Scientist: This site on a ParE-like toxin, from a type II ParDE toxin-antitoxin system of the Bacteroidota/Chlorobiota group, mixes greasy and charged side chains across helices and a strand. How can a nanobody cover the former while accommodating the latter?

The target is: MNFDVLVEPLAKEDIQQAIIFYEERKEGLGKESELELHHYFKILETNPFFQIKYDSVHCLPLKKFPFMIHFTLNEEYRKVIVRAVFHTSRNPQEWGTR

The starting nanobody is: QVQLVESGGGLVQAGDSLRLSCAASGRTSGNFAMAWFRQAPGKEREFVAAISLIDGSTYYADSVRGRFTISKDNAKNTVNLRMNSLKSEDTAIYYCAAGIVYSLSALREPENYEYWGQGTQVTVSS

Here is the predicted structure of the unmutated complex.
Amino acid sequence: MNFDVLVEPLAKEDIQQAIIFYEERKEGLGKESELELHHYFKILETNPFFQIKYDSVHCLPLKKFPFMIHFTLNEEYRKVIVRAVFHTSRNPQEWGTR
Amino acid sequence: QVQLVESGGGLVQAGDSLRLSCAASGRTSGNFAMAWFRQAPGKEREFVAAISLIDGSTYYADSVRGRFTISKDNAKNTVNLRMNSLKSEDTAIYYCAAGIVYSLSALREPENYEYWGQGTQVTVSS
């Protein structure tokens, strides 16, 4: 019953930038953000049914870090496609354009 | 940026064992998995083994299960592949890869890894 969570190249760049940003601010903080993100990817494997916010894109905010996972869901093939990981203060008008 | 350097390849005889190492340097935080792939002449690059850098779970291609063991040494920031009971069909260039790779299906696909070593040759003679 698990979904296959796939991370798109641009979302990988988002994740790398976020982890680097926090590790540079404090040793170990990048690792903490990485573990938090992993925790939410585990949730998506079993329960990806979050509300659609725009253009068939679902959003899942992280609790400990100011990021939101943007993903699309293909129920037929049981896939979750992570499209972006944006800072929660990012202008929503720019979500669709990156 | 992550730099990956493989070592430990060489010429061995069938039935022998060999240990490959992949040393990671640079900004190694943020990668979710490391893996070994191999490419024999005239064939496509194929998945061999992967290890999650988050929880330590290991994954193997069916062709190597029970013979090969992937492990991580956090202190040295290396990932090792212990290859036992080598066969002539194990002859290939072995590549280390790393990336933000999460799901089981994605772990097996080379296009999902951002960083690659240059490869180390393993040749198994009869």

Colleague: Its CDR1 and CDR2 loops lie against the helices, and CDR3 also reaches the strand. Numbering is sequential, with no antibody scheme. Mutations are always in the binder, and the partners they touch belong to the target. All structures and binding effects here come from a computer model's assessment of the interface, not from measurement.

Scientist: One candidate has phenylalanine in place of CDR1's Gly30, whose backbone hydrogen-bonds to Glu34. In CDR3, it has valine in place of Ser103, which hydrogen-bonds to Asp4, and histidine in place of Tyr115, which grazes Gln16. How does it fare?

Colleague: It ranks lower than the start, which stays the current lead. The model cannot place it reliably, so contacts offer no explanation.

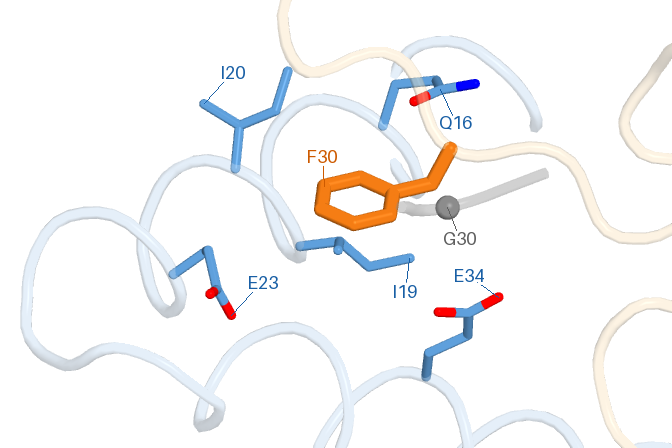
Phenylalanine (orange) in place of Gly30 (gray), with target residues including Ile19, Glu23 and Glu34 in blue. The close-ups each come from a single predicted structure, whose polar contacts are dashed; the text follows the consensus of the predictions, so the two can differ.

Scientist: What about leucine in place of both Ser29 and Asn31 in CDR1? Both brush Glu34, and Ser29 also brushes Ile19.

Colleague: Computed binding goes up sharply, making this the current lead. Leu29 packs against Ile19 and Glu23, Leu31 still only skims Glu34, and the binder's Gly30 loses its hydrogen bond. Covering hydrophobic Ile19 plausibly helps, though neither mutation is tested alone.

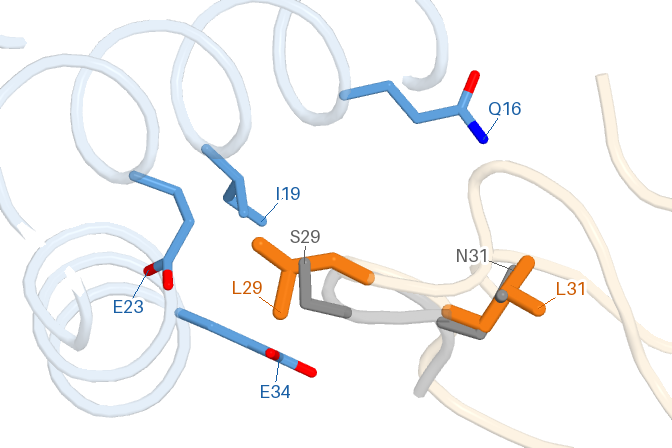
Leucine in place of Ser29 and Asn31, with target Ile19, Glu23 and Glu34.

Scientist: In that lead, Ser103 rests against Asp4 and Val5 and hydrogen-bonds to Val5's backbone, while Tyr115 hydrogen-bonds to Gln16. Suppose we have tyrosine in place of Ser103 and aspartate in place of Tyr115?

Colleague: The pair is far inferior by the score, and is dropped. Tyr103 hardly reaches Asp4 and Glu45, and Asp115 has no stable partner. Both hydrogen bonds disappear, perhaps because the ring fits poorly beside the strand and aspartate is too short.

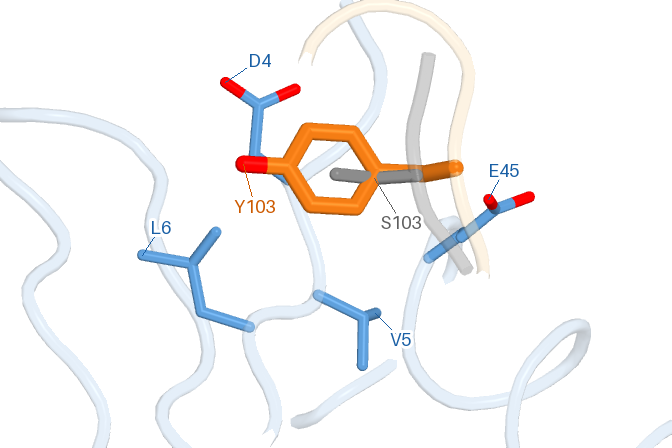
Tyrosine in place of Ser103, with target Asp4, Val5 and Glu45.

Scientist: And histidine in place of the binder's Gly30, which now just grazes Ile19 and Glu34?

Colleague: That is predicted to improve binding and is carried forward. His30 lies against Gln16 and Ile19, and Leu29 adds contacts with the target's Gly30 and Lys31. A side chain here may both add surface and steady the loop, since glycine is so flexible.

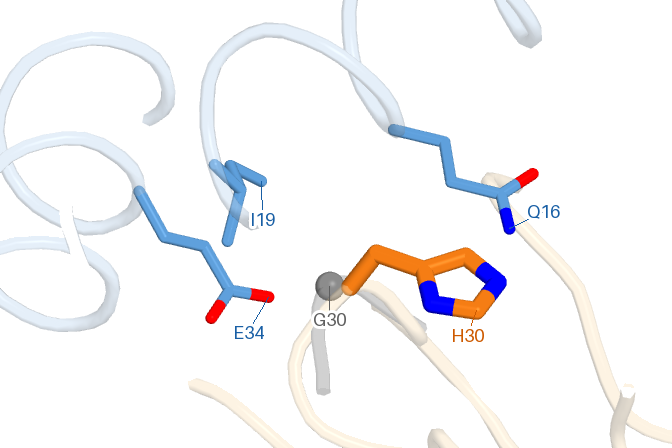
Histidine in place of Gly30, with target Gln16, Ile19 and Glu34.

Scientist: Now take leucine in place of that His30, histidine in place of Tyr102, and lysine in place of the strand-bound Ser103. Tyr102, in CDR3, spans Val5, His38, Phe41, Lys42 and Glu45, hydrogen-bonding to the last.

Colleague: This ranks far lower and is not kept. Leu30 adds Ile20, and Ile100 gains Gln16, but His102 loses Val5 and Lys103 trades it for Glu45 and a hydrogen bond to Phe3's backbone. Letting go of Val5 may be the cost.

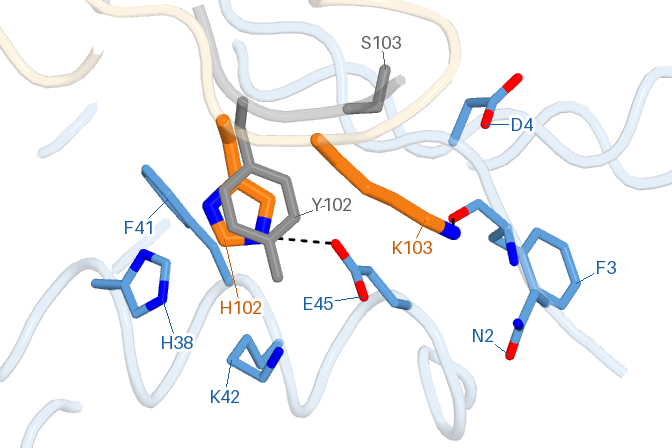
Histidine in place of Tyr102 and lysine in place of Ser103, with target Phe3, Phe41 and Glu45.

Scientist: Another candidate has lysine in place of Ser103, lysine in place of Leu29, and tyrosine in place of Leu31. Leu29 covers Ile19, Glu23 and the target's Gly30 and Lys31; Leu31 skims Glu34.

Colleague: It is much less likely to bind, by the model, so the lead stands. No dependable pose emerges. Burying a charge against Ile19 could be costly, but the mutations cannot be separated.

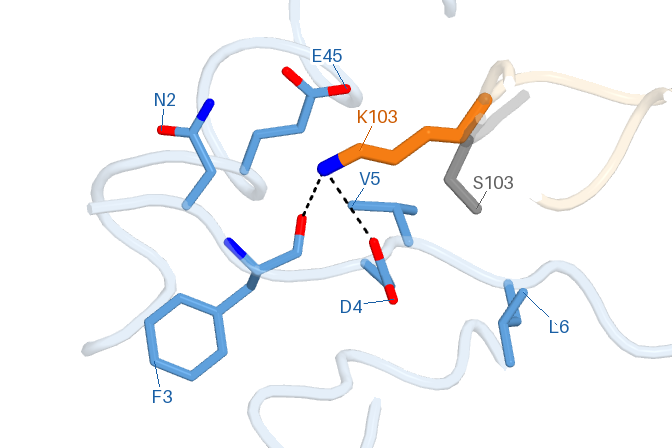
Lysine in place of Ser103, with target Asp4, Val5 and Glu45.

Scientist: What does leucine in place of Ala106 do? That CDR3 alanine only brushes Leu6.

Colleague: Computed binding is about the same, and the lead is unchanged. Leu106 packs against Asp4 and Leu6, Ile100 gains Val7, and Glu45's hydrogen bond passes from Tyr102 to Ser103. Extra contact need not bring a predicted gain.

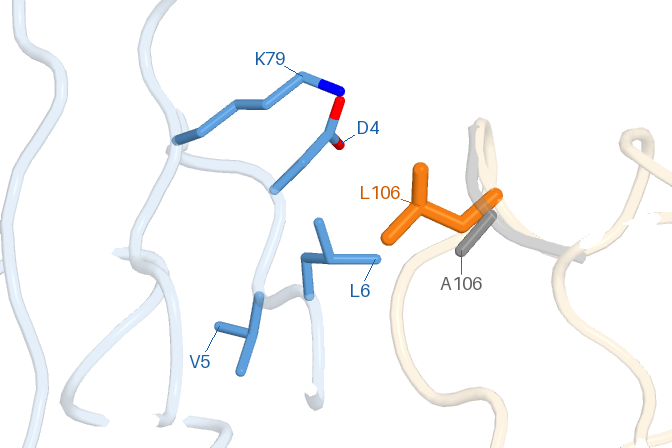
Leucine in place of Ala106, with target Asp4 and Leu6.

Scientist: What if leucine in place of Ala106 comes with serine in place of His30, which lies on Gln16 and Ile19, and valine in place of the broadly contacting Tyr102?

Colleague: That is superior by the score, and all three enter the current lead. Ser30 keeps Gln16, Val102 keeps just Val5 and Phe41, and Leu106 covers Asp4 and Leu6. Phe32 gains His38, Ile100 gains Val7, and Ser103 hydrogen-bonds to Glu45. Compact valine may suit its hydrophobic partners and leave its neighbors room, but no single mutation can take the credit.

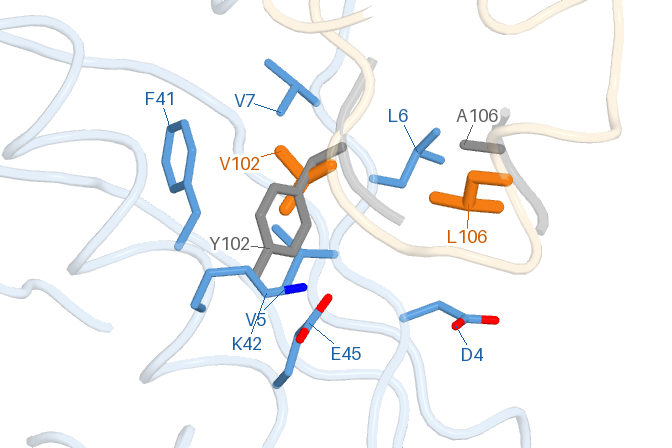
Valine in place of Tyr102 and leucine in place of Ala106, with target Val5, Leu6 and Phe41.

Scientist: Ile100, in CDR3, sits against Val7, Lys12 and Ile15, with a backbone hydrogen bond to Lys12. How about leucine in place of Ile100?

Colleague: It ranks lower, so isoleucine stays. Leucine has the same packing partners but lacks the hydrogen bond, and Phe32 loses Ile15. The two are isomers, so shape probably matters: isoleucine branches closer to the backbone and may hold the loop differently.

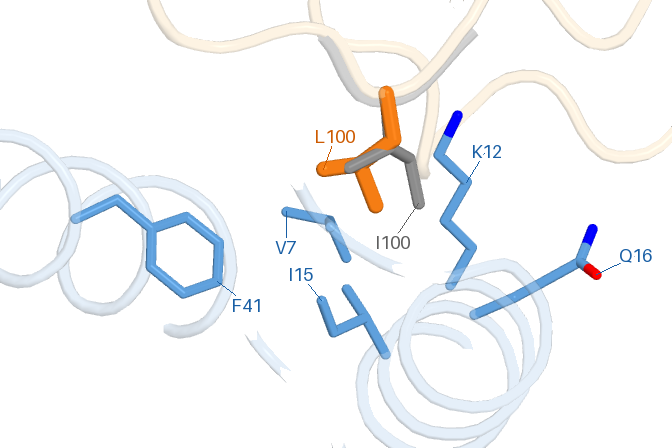
Leucine in place of Ile100, with target Val7, Lys12 and Ile15.

Scientist: Consider lysine in place of Ile54 and histidine in place of Asn112. Ile54, in CDR2, rests on Glu34 and His38; Asn112, in CDR3, makes a backbone hydrogen bond to Lys12.

Colleague: Computed binding goes down steeply, and neither is kept. Lys54 adds a salt bridge to Glu34, and His112 keeps the hydrogen bond while gaining Leu6. Yet Leu29 loses Ile19 and the target's Gly30 and Lys31. An exposed salt bridge, competing with water, may not repay that lost packing.

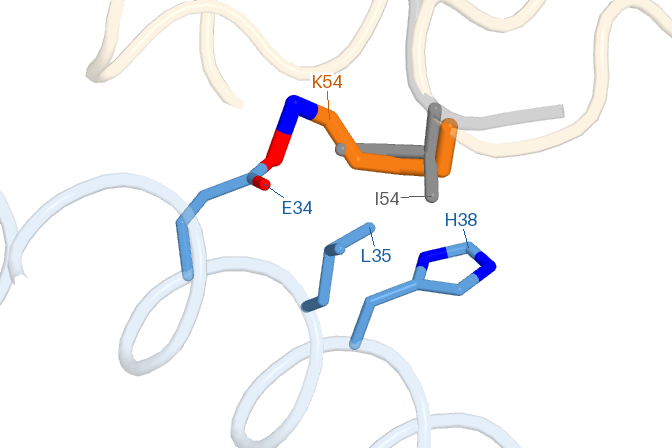
Lysine in place of Ile54, with target Glu34 and His38.

Scientist: Next come valine in place of Phe32, arginine in place of Ser103, and asparagine in place of Glu114. CDR1's Phe32 touches Ile15, Glu34, His38 and Phe41, Ser103 links Val5 and Glu45, and CDR3's Glu114 salt-bridges Lys12.

Colleague: Together they are predicted to impair binding greatly, leaving the lead as it is. With no trustworthy pose, the cause is uncertain, though valine offers less surface than the ring and asparagine cannot form a salt bridge.

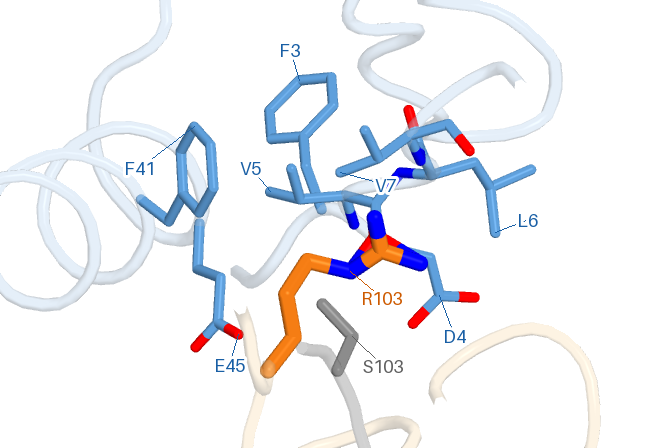
Arginine in place of Ser103, with target Asp4, Val5 and Glu45.

Scientist: What of methionine in place of CDR1's Arg27, which leans on Ile20, with tyrosine in place of Ile100 and lysine in place of Ser103, the partners of Lys12 and Val5?

Colleague: That candidate ranks far lower and is set aside. Its placement is too uncertain to reveal which mutation matters.

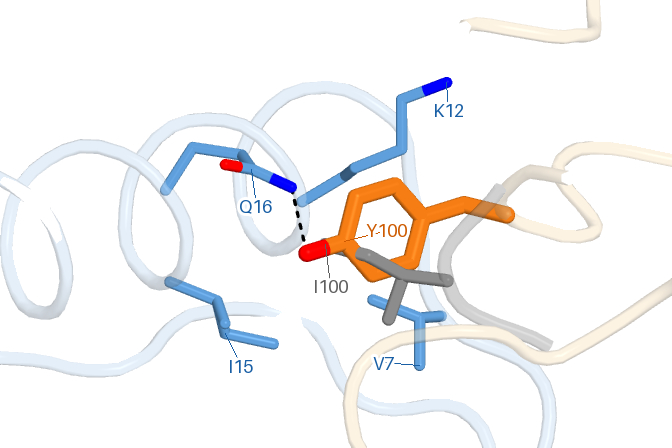
Tyrosine in place of Ile100, with target Val7, Lys12 and Ile15.

Scientist: And serine in place of Leu29, tyrosine in place of Phe32, and aspartate in place of Ser103? The old residues touch Ile19, Phe41 and Asp4, respectively, among others.

Colleague: By the model, it is far less likely to bind, and the lead holds. Again there is no reliable pose. Making two hydrophobic contacts more polar while adding an acid beside acids could all contribute.

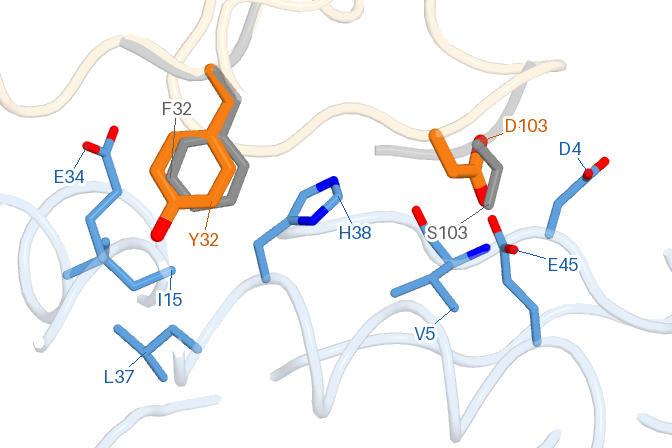
Tyrosine in place of Phe32 and aspartate in place of Ser103, overlaid on the earlier pose with target Asp4, Ile15 and His38.

Scientist: CDR2's Leu53 only grazes the target's Lys31. What happens with glutamine in place of Leu53 and tyrosine in place of Ser103, beside the strand?

Colleague: The result is far inferior by the score and is not adopted. The pose shifts. Gln53 hydrogen-bonds to Lys31 and Glu34, while Tyr103 packs against Val5, Phe41 and Glu45, keeping the hydrogen bond to Glu45 but losing the one to Val5. The binder's Leu31 takes over Ile19 and Glu23 from Leu29. The new contacts seem to come at the expense of the overall fit.

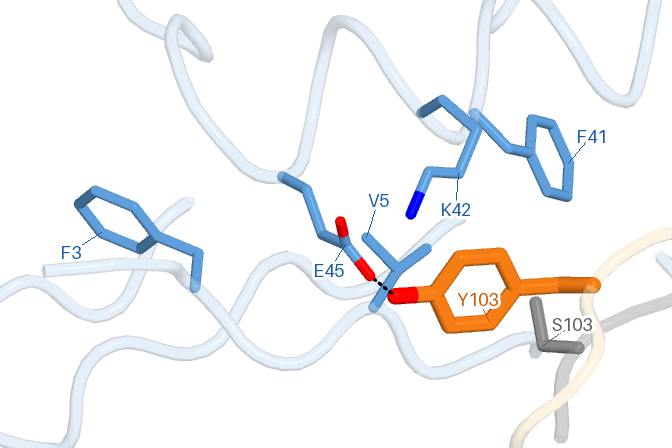
Tyrosine in place of Ser103, with the old binder overlaid on the new pose beside target Val5, Phe41 and Glu45.

Scientist: How does tyrosine in place of Ile100 behave alone, at that spot among Val7, Lys12 and Ile15?

Colleague: Computed binding goes down a long way, so Ile100 remains. Tyrosine touches only Lys12, without the backbone hydrogen bond. Phe32 loses Ile15, and Leu29 loses the target's Gly30 and Lys31. The ring is probably too bulky to settle in.

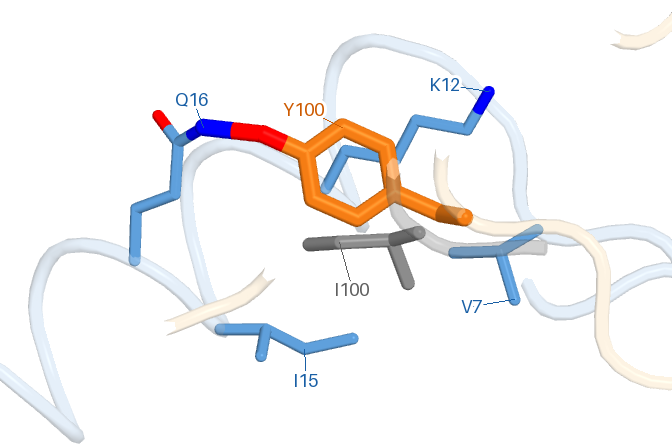
Tyrosine in place of Ile100, with target Val7, Lys12, Ile15 and Gln16.

Scientist: In CDR3, Ser105 hydrogen-bonds to Asp4, and Tyr115 to Gln16. What about glutamate in place of Ser105 and leucine in place of Tyr115?

Colleague: It ranks about level, and the lead is retained. Glu105 merely brushes Asp4, and Leu115 has no lasting contact. CDR1 rearranges: Arg27 leaves Ile20, Leu29 moves from Ile19 and Glu23 to Gln16, and Ser30 gains Ile19 and a backbone hydrogen bond to Gln16. The two lost hydrogen bonds may be dispensable, or offset by that rearrangement.

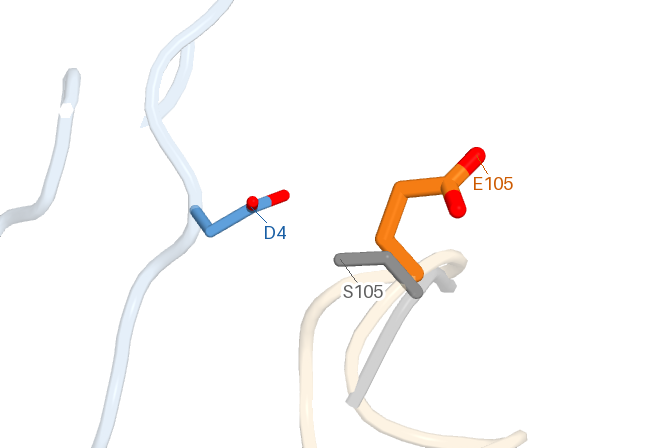
Glutamate in place of Ser105, with target Asp4.

Scientist: And arginine in place of Ile100, which packs on Val7, Lys12 and Ile15?

Colleague: It is predicted to impair binding severely and is discarded. The model finds no convincing pose. A long, positive side chain presumably suits neither the hydrophobic patch nor the like-charged Lys12.

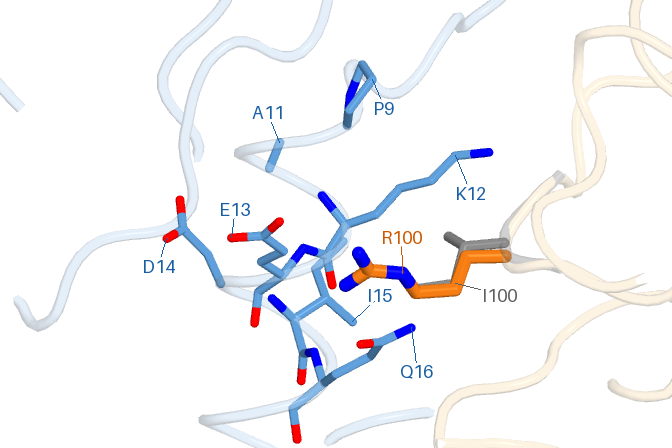
Arginine in place of Ile100, overlaid on the earlier pose with target Lys12, Ile15 and Gln16.

Scientist: What about aspartate in place of Ser103 alone? The serine touches Asp4 and hydrogen-bonds to Glu45 and Val5's backbone.

Colleague: That ranks far lower, so serine stays. Asp103 keeps the hydrogen bond to Val5 but loses the one to Glu45, and its negative charge sits close to both Asp4 and Glu45. Repulsion is the likely reason.

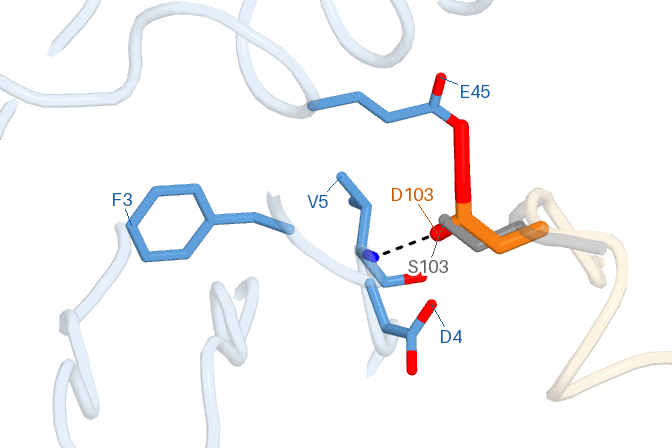
Aspartate in place of Ser103, with target Asp4, Val5 and Glu45.

Scientist: Which design is best overall?

Colleague: The one carrying Leu29, Ser30, Leu31, Val102 and Leu106. It ranks far higher than the start, with a confidently predicted interface.

Its sequence is: QVQLVESGGGLVQAGDSLRLSCAASGRTLSLFAMAWFRQAPGKEREFVAAISLIDGSTYYADSVRGRFTISKDNAKNTVNLRMNSLKSEDTAIYYCAAGIVVSLSLLREPENYEYWGQGTQVTVSS

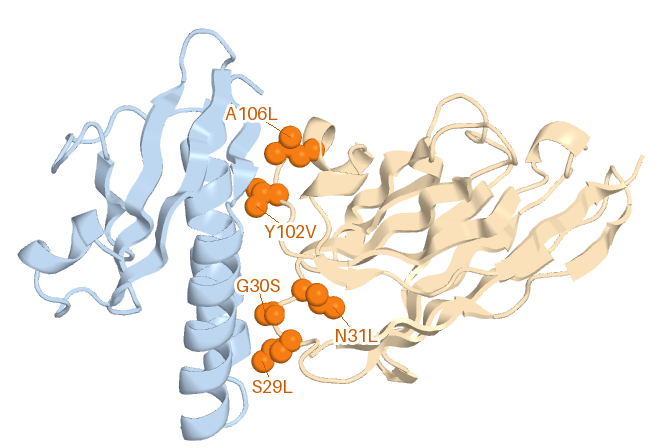
The whole final complex, with the target pale blue, the binder pale orange, and side chains that differ from the start as orange spheres.

Scientist: So what does this target want from a binder?

Colleague: The predictions favor well-fitted hydrophobic side chains with a few precise polar contacts. The clearest preference is isoleucine at binder position 100, against Val7, Lys12 and Ile15, where even leucine ranks lower. At 103 they favor small, neutral serine, linking Val5's backbone and Glu45. Every candidate replacing it ranks lower, although only aspartate is tested alone.

Leucine at 29 over Ile19, phenylalanine at 32 against Ile15 and Phe41, and valine at 102 on Val5 and Phe41 extend the hydrophobic contact, while Ile54 rests on His38 and Glu114 pairs with Lys12. Evidence for those comes only from combined mutations. Position 30 accepts histidine or serine, and 105, 106 and 115 look more forgiving. The predictions argue against bulk or positive charge at 100, an acid at 103, and new polar contacts that come at the price of existing packing.